# Reshaping an antibody against heat shock protein HslJ

Our target was heat shock protein HslJ from Taibaiella: MRYLLVLSLFALASCSATRQTGKSADTAAKASLKGTVWTLSRIPGTEMEKTRKPVTILLSDTSARYGGYGGCNGYGGDYVLNGDSLKLGEVLATMMACKPGSHTENNFFKALRETNMYQISGDKLLLKNGNTTLAELTRSKKD

We began with this antibody Fv, each chain numbered sequentially: VH: QVQLQQSGAELVKPGASVKLSCKASGYFAEIFTMYWVKQRPGQGLEWIGEIDPYDGDTNFNEKFKSKATLTVDKSSSTAYMQLSSLTSEDSAVYYCTRESQPFYWGQGTLVTVSA VL: DIQMTQSPASLSVSVGETVTITCRASENIDGKLAWYQQKQGKSPQLLVYAATNLVDGVPSRFSGSGSGTQYSLKINSLQSEDFGSYYCQHATEDSMTFGGGTKLEIK

Computed backbone of the complex, before any changes:
Amino acid sequence: MRYLLVLSLFALASCSATRQTGKSADTAAKASLKGTVWTLSRIPGTEMEKTRKPVTILLSDTSARYGGYGGCNGYGGDYVLNGDSLKLGEVLATMMACKPGSHTENNFFKALRETNMYQISGDKLLLKNGNTTLAELTRSKKD
Amino acid sequence: QVQLQQSGAELVKPGASVKLSCKASGYFAEIFTMYWVKQRPGQGLEWIGEIDPYDGDTNFNEKFKSKATLTVDKSSSTAYMQLSSLTSEDSAVYYCTRESQPFYWGQGTLVTVSA
Amino acid sequence: DIQMTQSPASLSVSVGETVTITCRASENIDGKLAWYQQKQGKSPQLLVYAATNLVDGVPSRFSGSGSGTQYSLKINSLQSEDFGSYYCQHATEDSMTFGGGTKLEIK
Repeated sequence: MRYLLVLSLFALASCSATRQTGKSADTAAKASLKGTVWTLSRIPGTEMEKTRKPVTILLSDTSARYGGYGGCNGYGGDYVLNGDSLKLGEVLATMMACKPGSHTENNFFKALRETNMYQISGDKLLLKNGNTTLAELTRSKKD
Repeated sequence: QVQLQQSGAELVKPGASVKLSCKASGYFAEIFTMYWVKQRPGQGLEWIGEIDPYDGDTNFNEKFKSKATLTVDKSSSTAYMQLSSLTSEDSAVYYCTRESQPFYWGQGTLVTVSA
Repeated sequence: DIQMTQSPASLSVSVGETVTITCRASENIDGKLAWYQQKQGKSPQLLVYAATNLVDGVPSRFSGSGSGTQYSLKINSLQSEDFGSYYCQHATEDSMTFGGGTKLEIK
């Protein structure tokens, strides 16, 4: 009995049960900024009305272009990416009439125009201006 | 840039069905809504409906709700429109067009319904 | 649904003339209007979006104007390549509506 407990303490604690360091969910689950469809979760300081479909952004991994659904209109533009520095430039959108009282598209486009940095943690994307979070997005459940 | 390639002309009999295709190429194909438009010879443009390739959600002009079925194959970036119970009134050019900047139109598919 | 009334239905004009096509919406559409050109046997091509914005590559002889319920497309100094049909369009999240069209023919 004591031999097995002593061996279990040295072997089990060291080798298998405590070796989650190489299997962290953050490392395995981290999404790439480009080539991923991101769904808007929150714009700090605002309330989001229900939109017809999820508000999204995709940064192309084959060109310096981005686009998505803004809450009413489709939109796109050109991006510049250098390390953690991200600029989304001028947001160009179609001009469909939106539902009266909707605000999310305008707030989201403002966040895109003001973005100068990003941060990814697992399946979350933060669009930022300096240390200020402008928008929070989650990797879209595509499949 | 986004290009839309439509399937070829169809000659079909009354009462049959036909399935038209519209293949998107380029980036963003999976996130922009696809619209379908009908144009009878010498007539104007008439919206049939739309499909979101992201979730397959559809919206129809009421006139076409029982006539047209819209689907999408995400893996090939191809949208489909099936027209059922064809009559001579369905003889037209059918266009697909995509909600993108700028708007792109397919080249059109001629459907001729002839006994 | 919003109705789009386009006039005239057809127009016979000569090269070099100035043409104005109008589109009236059944209610205020706040400038959410597009203009399309369709040449014989071709798909429609976008000319103007948001009532006044000219698409890149469209000749400057085309211009859009209007607000509220009244909109116009103007073609200055008509060229031979400008003949064809013109459509206004308004879209919402739930619908897409075209005007009846204007056929522009050589006099």

Every structure and binding shift here was predicted computationally, and none was measured.

## Heavy-chain Y35A/Y54F

The first mutant, heavy-chain Y35A/Y54F, gave a predicted loss, so the starting design remained our baseline. Y35 had only grazed target M96, and Y54 target S140 and K141. Neither replacement could be placed reliably, which left the loss unexplained.

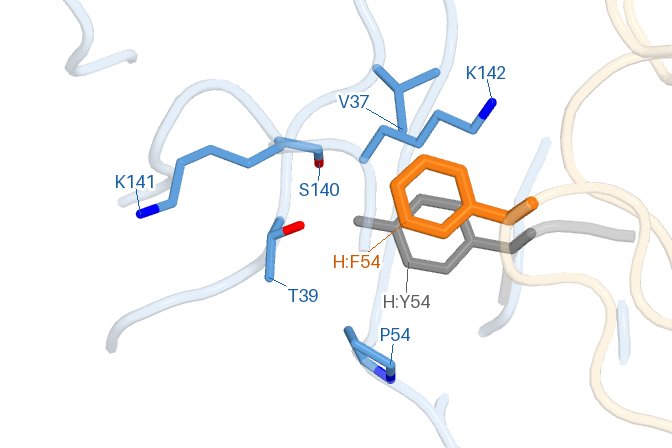
Heavy-chain Y54F near target S140 and K141, with the old side chain gray, the new one orange and target residues blue. Here and below, any dashes link polar atoms that lie close in one sampled model; the text goes by what most predictions agree on, which may be fewer bonds.

## Heavy-chain F32Y/S100P

With heavy-chain F32Y/S100P, predicted binding was stronger, and we carried both changes forward. F32 had rested against target G68. Tyrosine kept that contact, reached target G74 and hydrogen-bonded to the backbone of G68 and Y75. Proline traded serine's faint contact with target T94 for packing against Y75. The added hydroxyl may have anchored CDR-H1, or proline may have stiffened CDR-H3; we could not divide the credit.

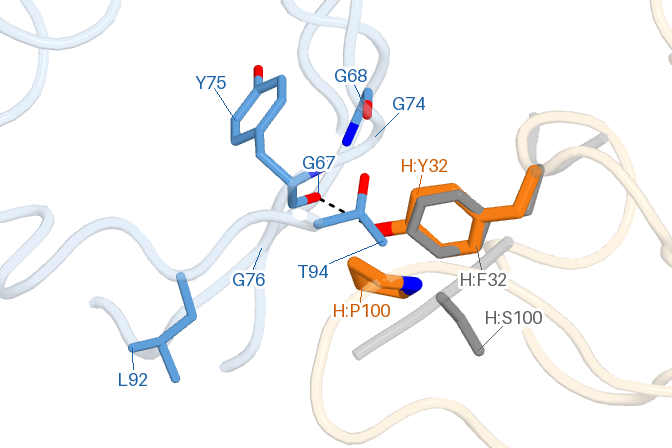
Heavy-chain F32Y/S100P beside target G68, G74, Y75 and T94.

## Heavy-chain D55F/Q101T

Next came heavy-chain D55F/Q101T, a large predicted gain and our new baseline. Position 55 gave up a salt bridge with target R52 and laid a ring against target P54 and T56. Q101 had leaned on target A93 and T94, whereas threonine hydrogen-bonded to the A93 backbone. Burying nonpolar surface can outweigh an exposed ion pair, and a short polar side chain is easy to hold still, so either could have helped.

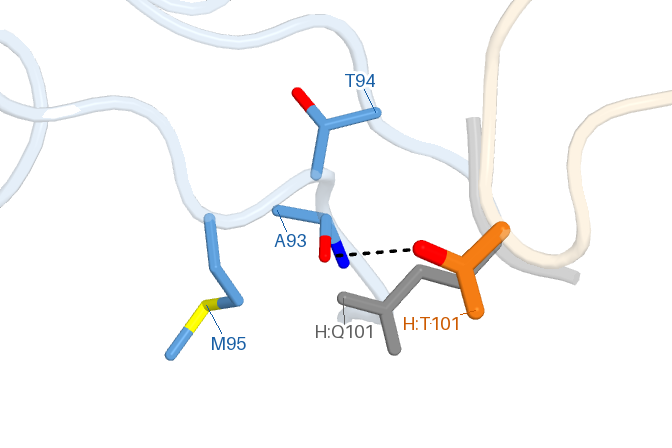
Heavy-chain Q101T beside target A93, T94 and M95.

## Heavy-chain F55Y and light-chain K32Y

Pairing heavy-chain F55Y with light-chain K32Y was inferior by the score, and the baseline stood. The light-chain tyrosine added target M96 to lysine's contact with A97. The heavy-chain tyrosine, though, kept target P54 and lost T56. Perhaps that patch had little room for a hydroxyl.

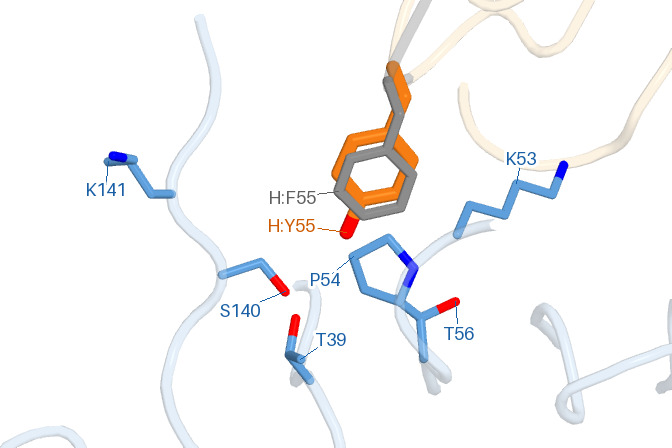
Heavy-chain F55Y near target K53, P54 and T56.

## Heavy-chain N59D and light-chain A50P

Heavy-chain N59D with light-chain A50P weakened predicted binding, so neither stayed. Aspartate turned a marginal contact with target R52 into a salt bridge, while proline met target M95 as alanine had. Why the loss? Heavy-chain D57 lost its own bridge to that arginine, so the new pair may simply have replaced an old one. Proline might also have strained its loop.

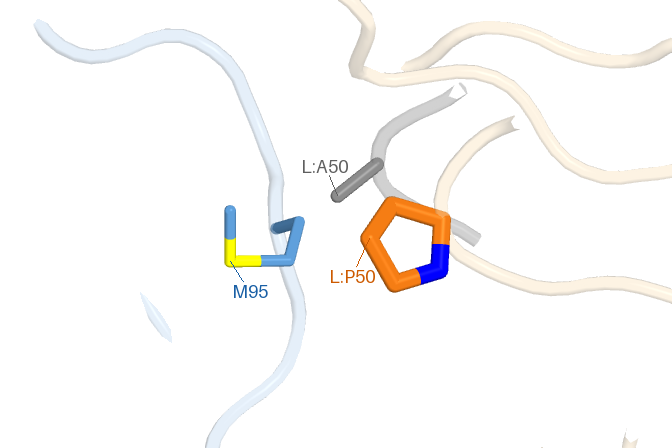
Light-chain A50P beside target M95.

## Heavy-chain Y54W/F103R

Heavy-chain Y54W/F103R left predicted binding about the same, and we kept the baseline. Tryptophan preserved tyrosine's contacts with target V37, S140 and K142 and added a hydrogen bond to S140. Arginine found no lasting partner where F103 had covered target T94. The effects may have cancelled, or both may have been small.

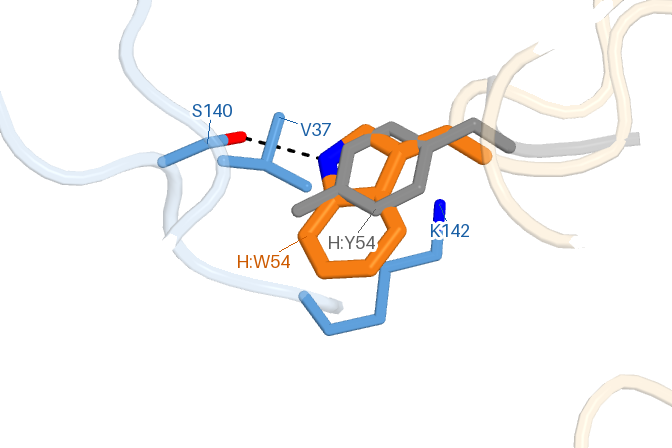
Heavy-chain Y54W among target V37, S140 and K142.

## Heavy-chain Y32G and light-chain D94A

Then came heavy-chain Y32G with light-chain D94A, a large predicted loss that we discarded. Glycine erased the tyrosine's packing against target G67 and G68 and its hydrogen bond to the Y75 backbone. Alanine also held no stable contact, but D94 had only brushed target K99, making the missing ring the likelier cause. Target glycines leave backbone exposed, and a large side chain can cover it.

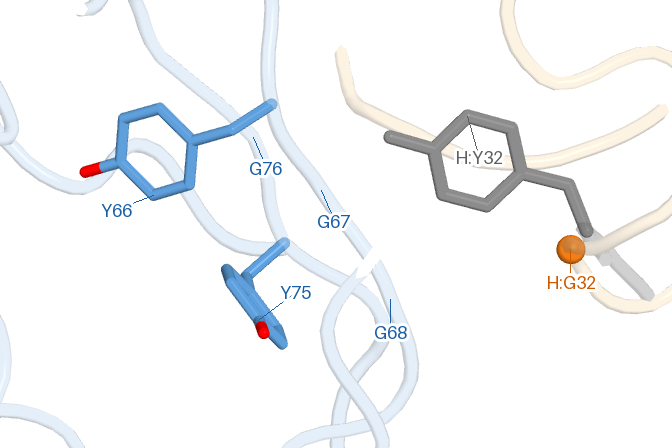
Heavy-chain Y32G facing target G67, G68 and Y75.

## Heavy-chain Y32R/F103W

The heavy-chain Y32R/F103W mutant was roughly level by the score and did not replace the baseline. Arginine lost tyrosine's hydrogen bond and merely skimmed target G67, Y75 and G76, while tryptophan lost phenylalanine's hold on target T94. Those contacts did not explain the tie, though a long side chain may have partly filled the tyrosine's space.

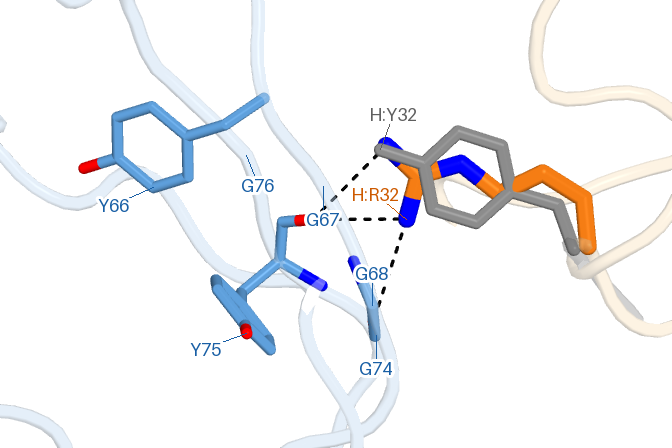
Heavy-chain Y32R near target G67, Y75 and G76.

## Heavy-chain E50Y/D52R

With heavy-chain E50Y/D52R, predicted binding was far weaker, and the baseline held. E50 had formed a salt bridge with target R52, and D52 another with target K53. Tyrosine offered only a hydrogen bond to target R52, and the new arginine put a positive charge close to that same residue. Lost attraction and added repulsion at this basic loop were plausible causes.

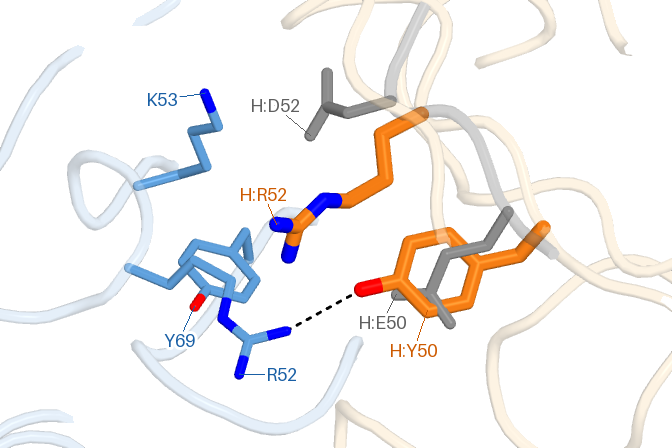
Heavy-chain E50Y/D52R beside target R52, K53 and Y69.

## Heavy-chain F28L and light-chain K32Y

Combining heavy-chain F28L with light-chain K32Y was superior by the score, and this mutant became the baseline. Leucine retained phenylalanine's contacts with target L58, S60, R65 and Y66. Tyrosine again covered target M96 as well as A97, a nonpolar surface suited to a ring. Recall that K32Y had lost alongside heavy-chain F55Y. Its companion evidently mattered, but we never saw it alone.

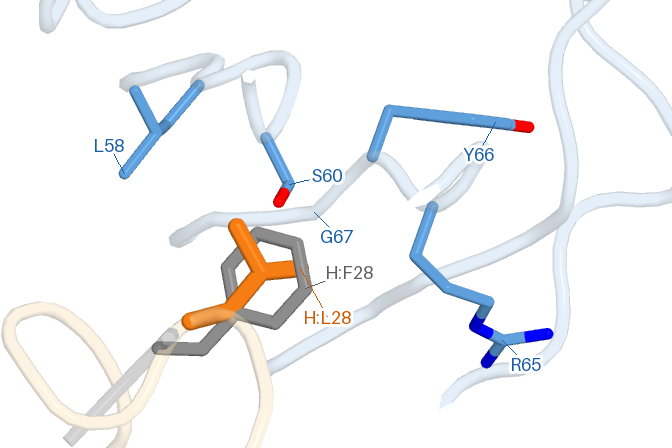
Heavy-chain F28L among target L58, S60, R65 and Y66.

## Light-chain Y32T/T92I

Light-chain Y32T/T92I produced a predicted loss and was set aside. Threonine at 32 kept target A97 but no longer reached M96, while isoleucine at 92 firmed up a faint contact with A97. Light-chain E93 and heavy-chain D57 also lost salt bridges. Extra packing at target A97 apparently could not make up for all that.

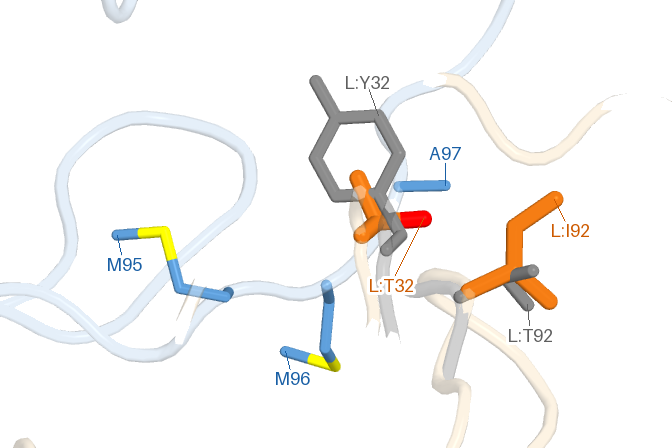
Light-chain Y32T/T92I beside target M95, M96 and A97.

## Heavy-chain L28R/I31L

For heavy-chain L28R/I31L, predicted binding was weaker, leaving the baseline in place. Arginine held target L58 but let go of S60, R65 and Y66. Leucine at 31 also kept target L58, exchanging G67 for V37. A positive charge may have been unwelcome near target R65, although the altered branching at 31 could also have mattered.

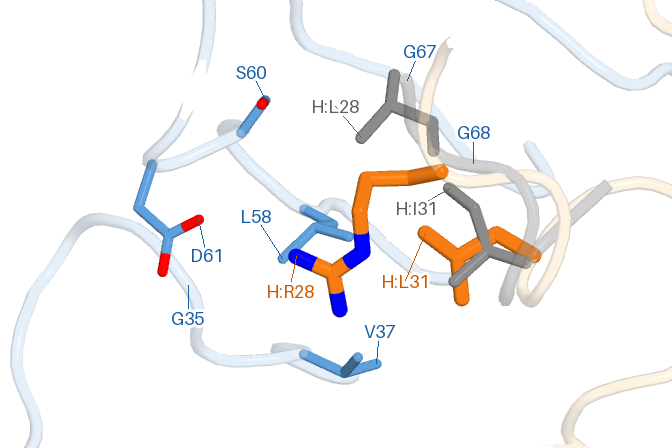
Heavy-chain L28R/I31L near target V37, L58, S60 and G67.

## Heavy-chain D52S/Y54W

Heavy-chain D52S/Y54W brought no clear predicted gain or loss, and we kept neither change. Serine gave up the salt bridge to target K53 and hardly reached it. Tryptophan kept target V37 and S140, added K142 and again hydrogen-bonded to S140. Either the tryptophan compensated, or that bridge mattered less than it looked.

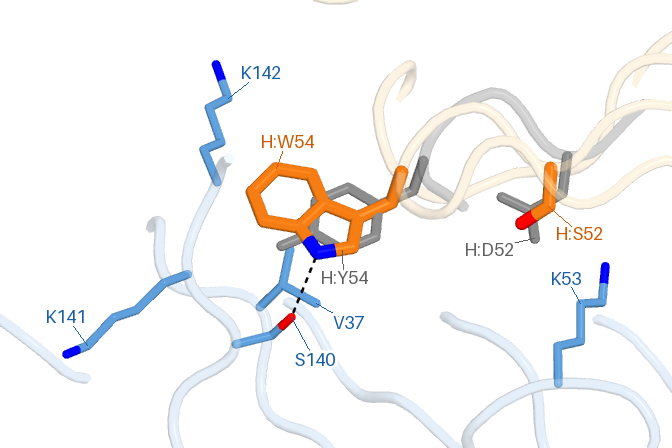
Heavy-chain D52S/Y54W with target V37, K53, S140 and K142.

## Heavy-chain N59L and light-chain Y32F

Heavy-chain N59L with light-chain Y32F scored about even, so the baseline continued. Leucine settled against target R52, which asparagine had scarcely reached. Phenylalanine kept target M96 and A97 and added M95, suggesting that the ring mattered more here than the hydroxyl.

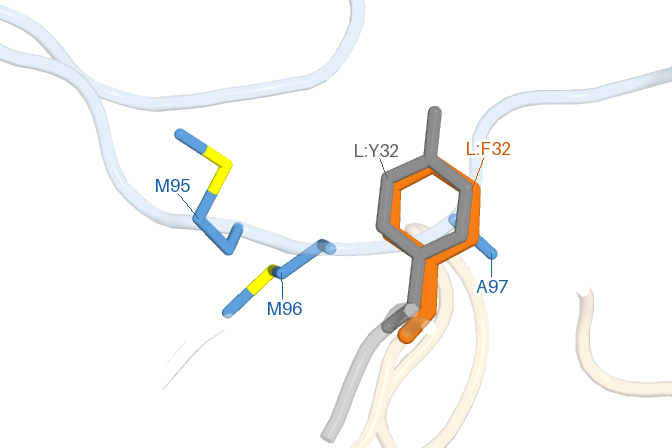
Light-chain Y32F alongside target M95, M96 and A97.

## Heavy-chain I31N/N59R

Heavy-chain I31N/N59R was far inferior by the score and went no further. Asparagine stayed against target L58 and replaced isoleucine's packing at G67 with a backbone hydrogen bond. Arginine at 59 turned a slight contact with target R52 into a close meeting of like charges. Repulsion probably hurt, and burying a polar amide beside target L58 may have added to the cost.

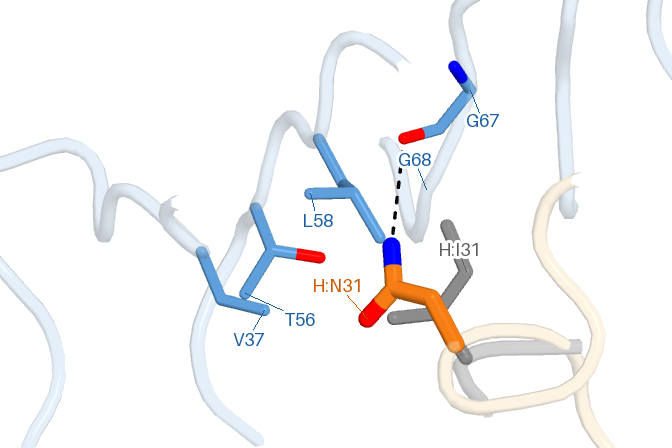
Heavy-chain I31N near target L58, G67 and G68.

## Heavy-chain L28K/Y32S

Heavy-chain L28K/Y32S gave a predicted loss, and the baseline stayed. Lysine left leucine's patch around target L58 for G67 and a hydrogen bond to the Y75 backbone. Serine lost tyrosine's packing and hydrogen bond at target Y75. Supplying that bond from elsewhere seemed a poor substitute for two well-seated side chains.

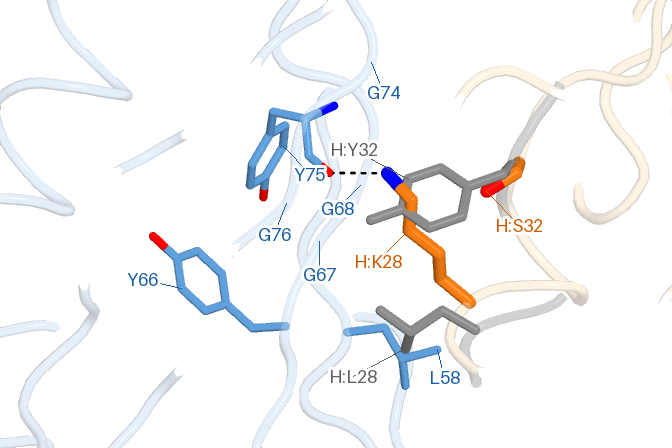
Heavy-chain L28K/Y32S with target L58, G67 and Y75.

## Heavy-chain Y27Q/L28Y

With heavy-chain Y27Q/L28Y, predicted binding was weaker, and neither change was kept. Tyrosine at 28 preserved leucine's contacts and added hydrogen bonds to the backbone of target R65 and Y66. Glutamine at 27 lost the ring's contact with target R65 and only grazed S60. That loss may have dominated, or the new bonds may not have repaid the cost of displacing water.

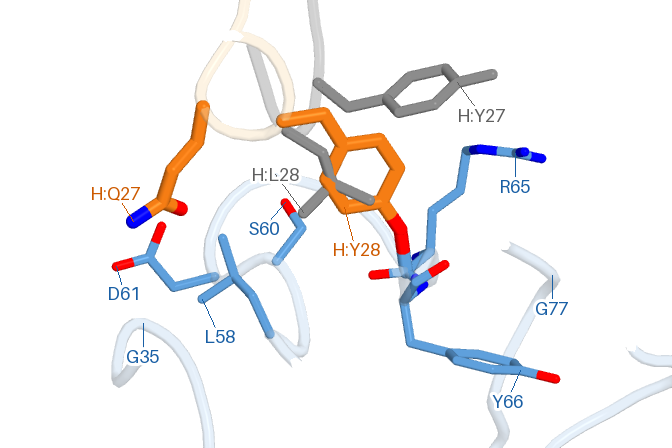
Heavy-chain Y27Q/L28Y near target L58, S60, R65 and Y66.

## Heavy-chain F28L/F32Y/D55F/S100P/Q101T and light-chain K32Y

Our best design carried heavy-chain F28L/F32Y/D55F/S100P/Q101T and light-chain K32Y. Its predicted binding was far stronger than at the start, and its interface was modelled with confidence.

Its sequence was: VH: QVQLQQSGAELVKPGASVKLSCKASGYLAEIYTMYWVKQRPGQGLEWIGEIDPYFGDTNFNEKFKSKATLTVDKSSSTAYMQLSSLTSEDSAVYYCTREPTPFYWGQGTLVTVSA VL: DIQMTQSPASLSVSVGETVTITCRASENIDGYLAWYQQKQGKSPQLLVYAATNLVDGVPSRFSGSGSGTQYSLKINSLQSEDFGSYYCQHATEDSMTFGGGTKLEIK

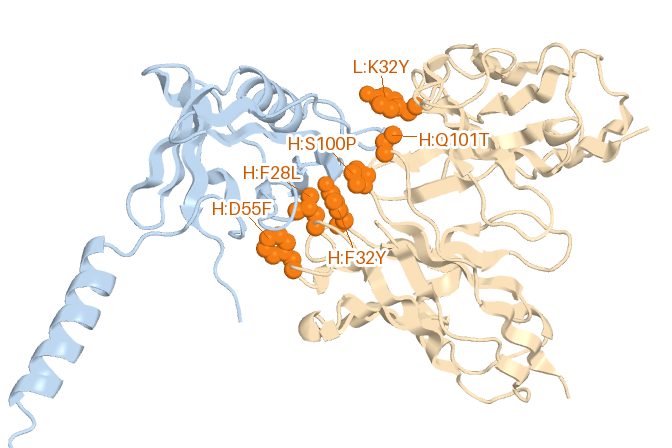
The final complex, with the target pale blue, the binder pale orange and side chains that differ from the start as orange spheres.

So what did this target want? The changes came in pairs, so the lessons remained inferences. On the heavy chain, the predictions favored nonpolar side chains at 28 and 31 against target L58, and a large residue at 32, with tyrosine reaching the target Y75 backbone. They also favored phenylalanine at 55 against target P54 and T56, proline at 100 against target Y75, and threonine at 101 bonding to the target A93 backbone.

On the light chain, they favored an aromatic ring at 32 over target M96 and A97, with light-chain A91 and E93 holding that loop through backbone hydrogen bonds. Acids faced the target's basic residues: light-chain E93 and D94 at target K99, and heavy-chain E50, D52 and D57 at target R52 and K53, although serine at heavy-chain 52 was tolerated alongside Y54W.

The predictions argued against small residues at position 32 of either chain, positive charge at heavy-chain 28, and especially arginine at heavy-chain 52 or 59, close to target R52.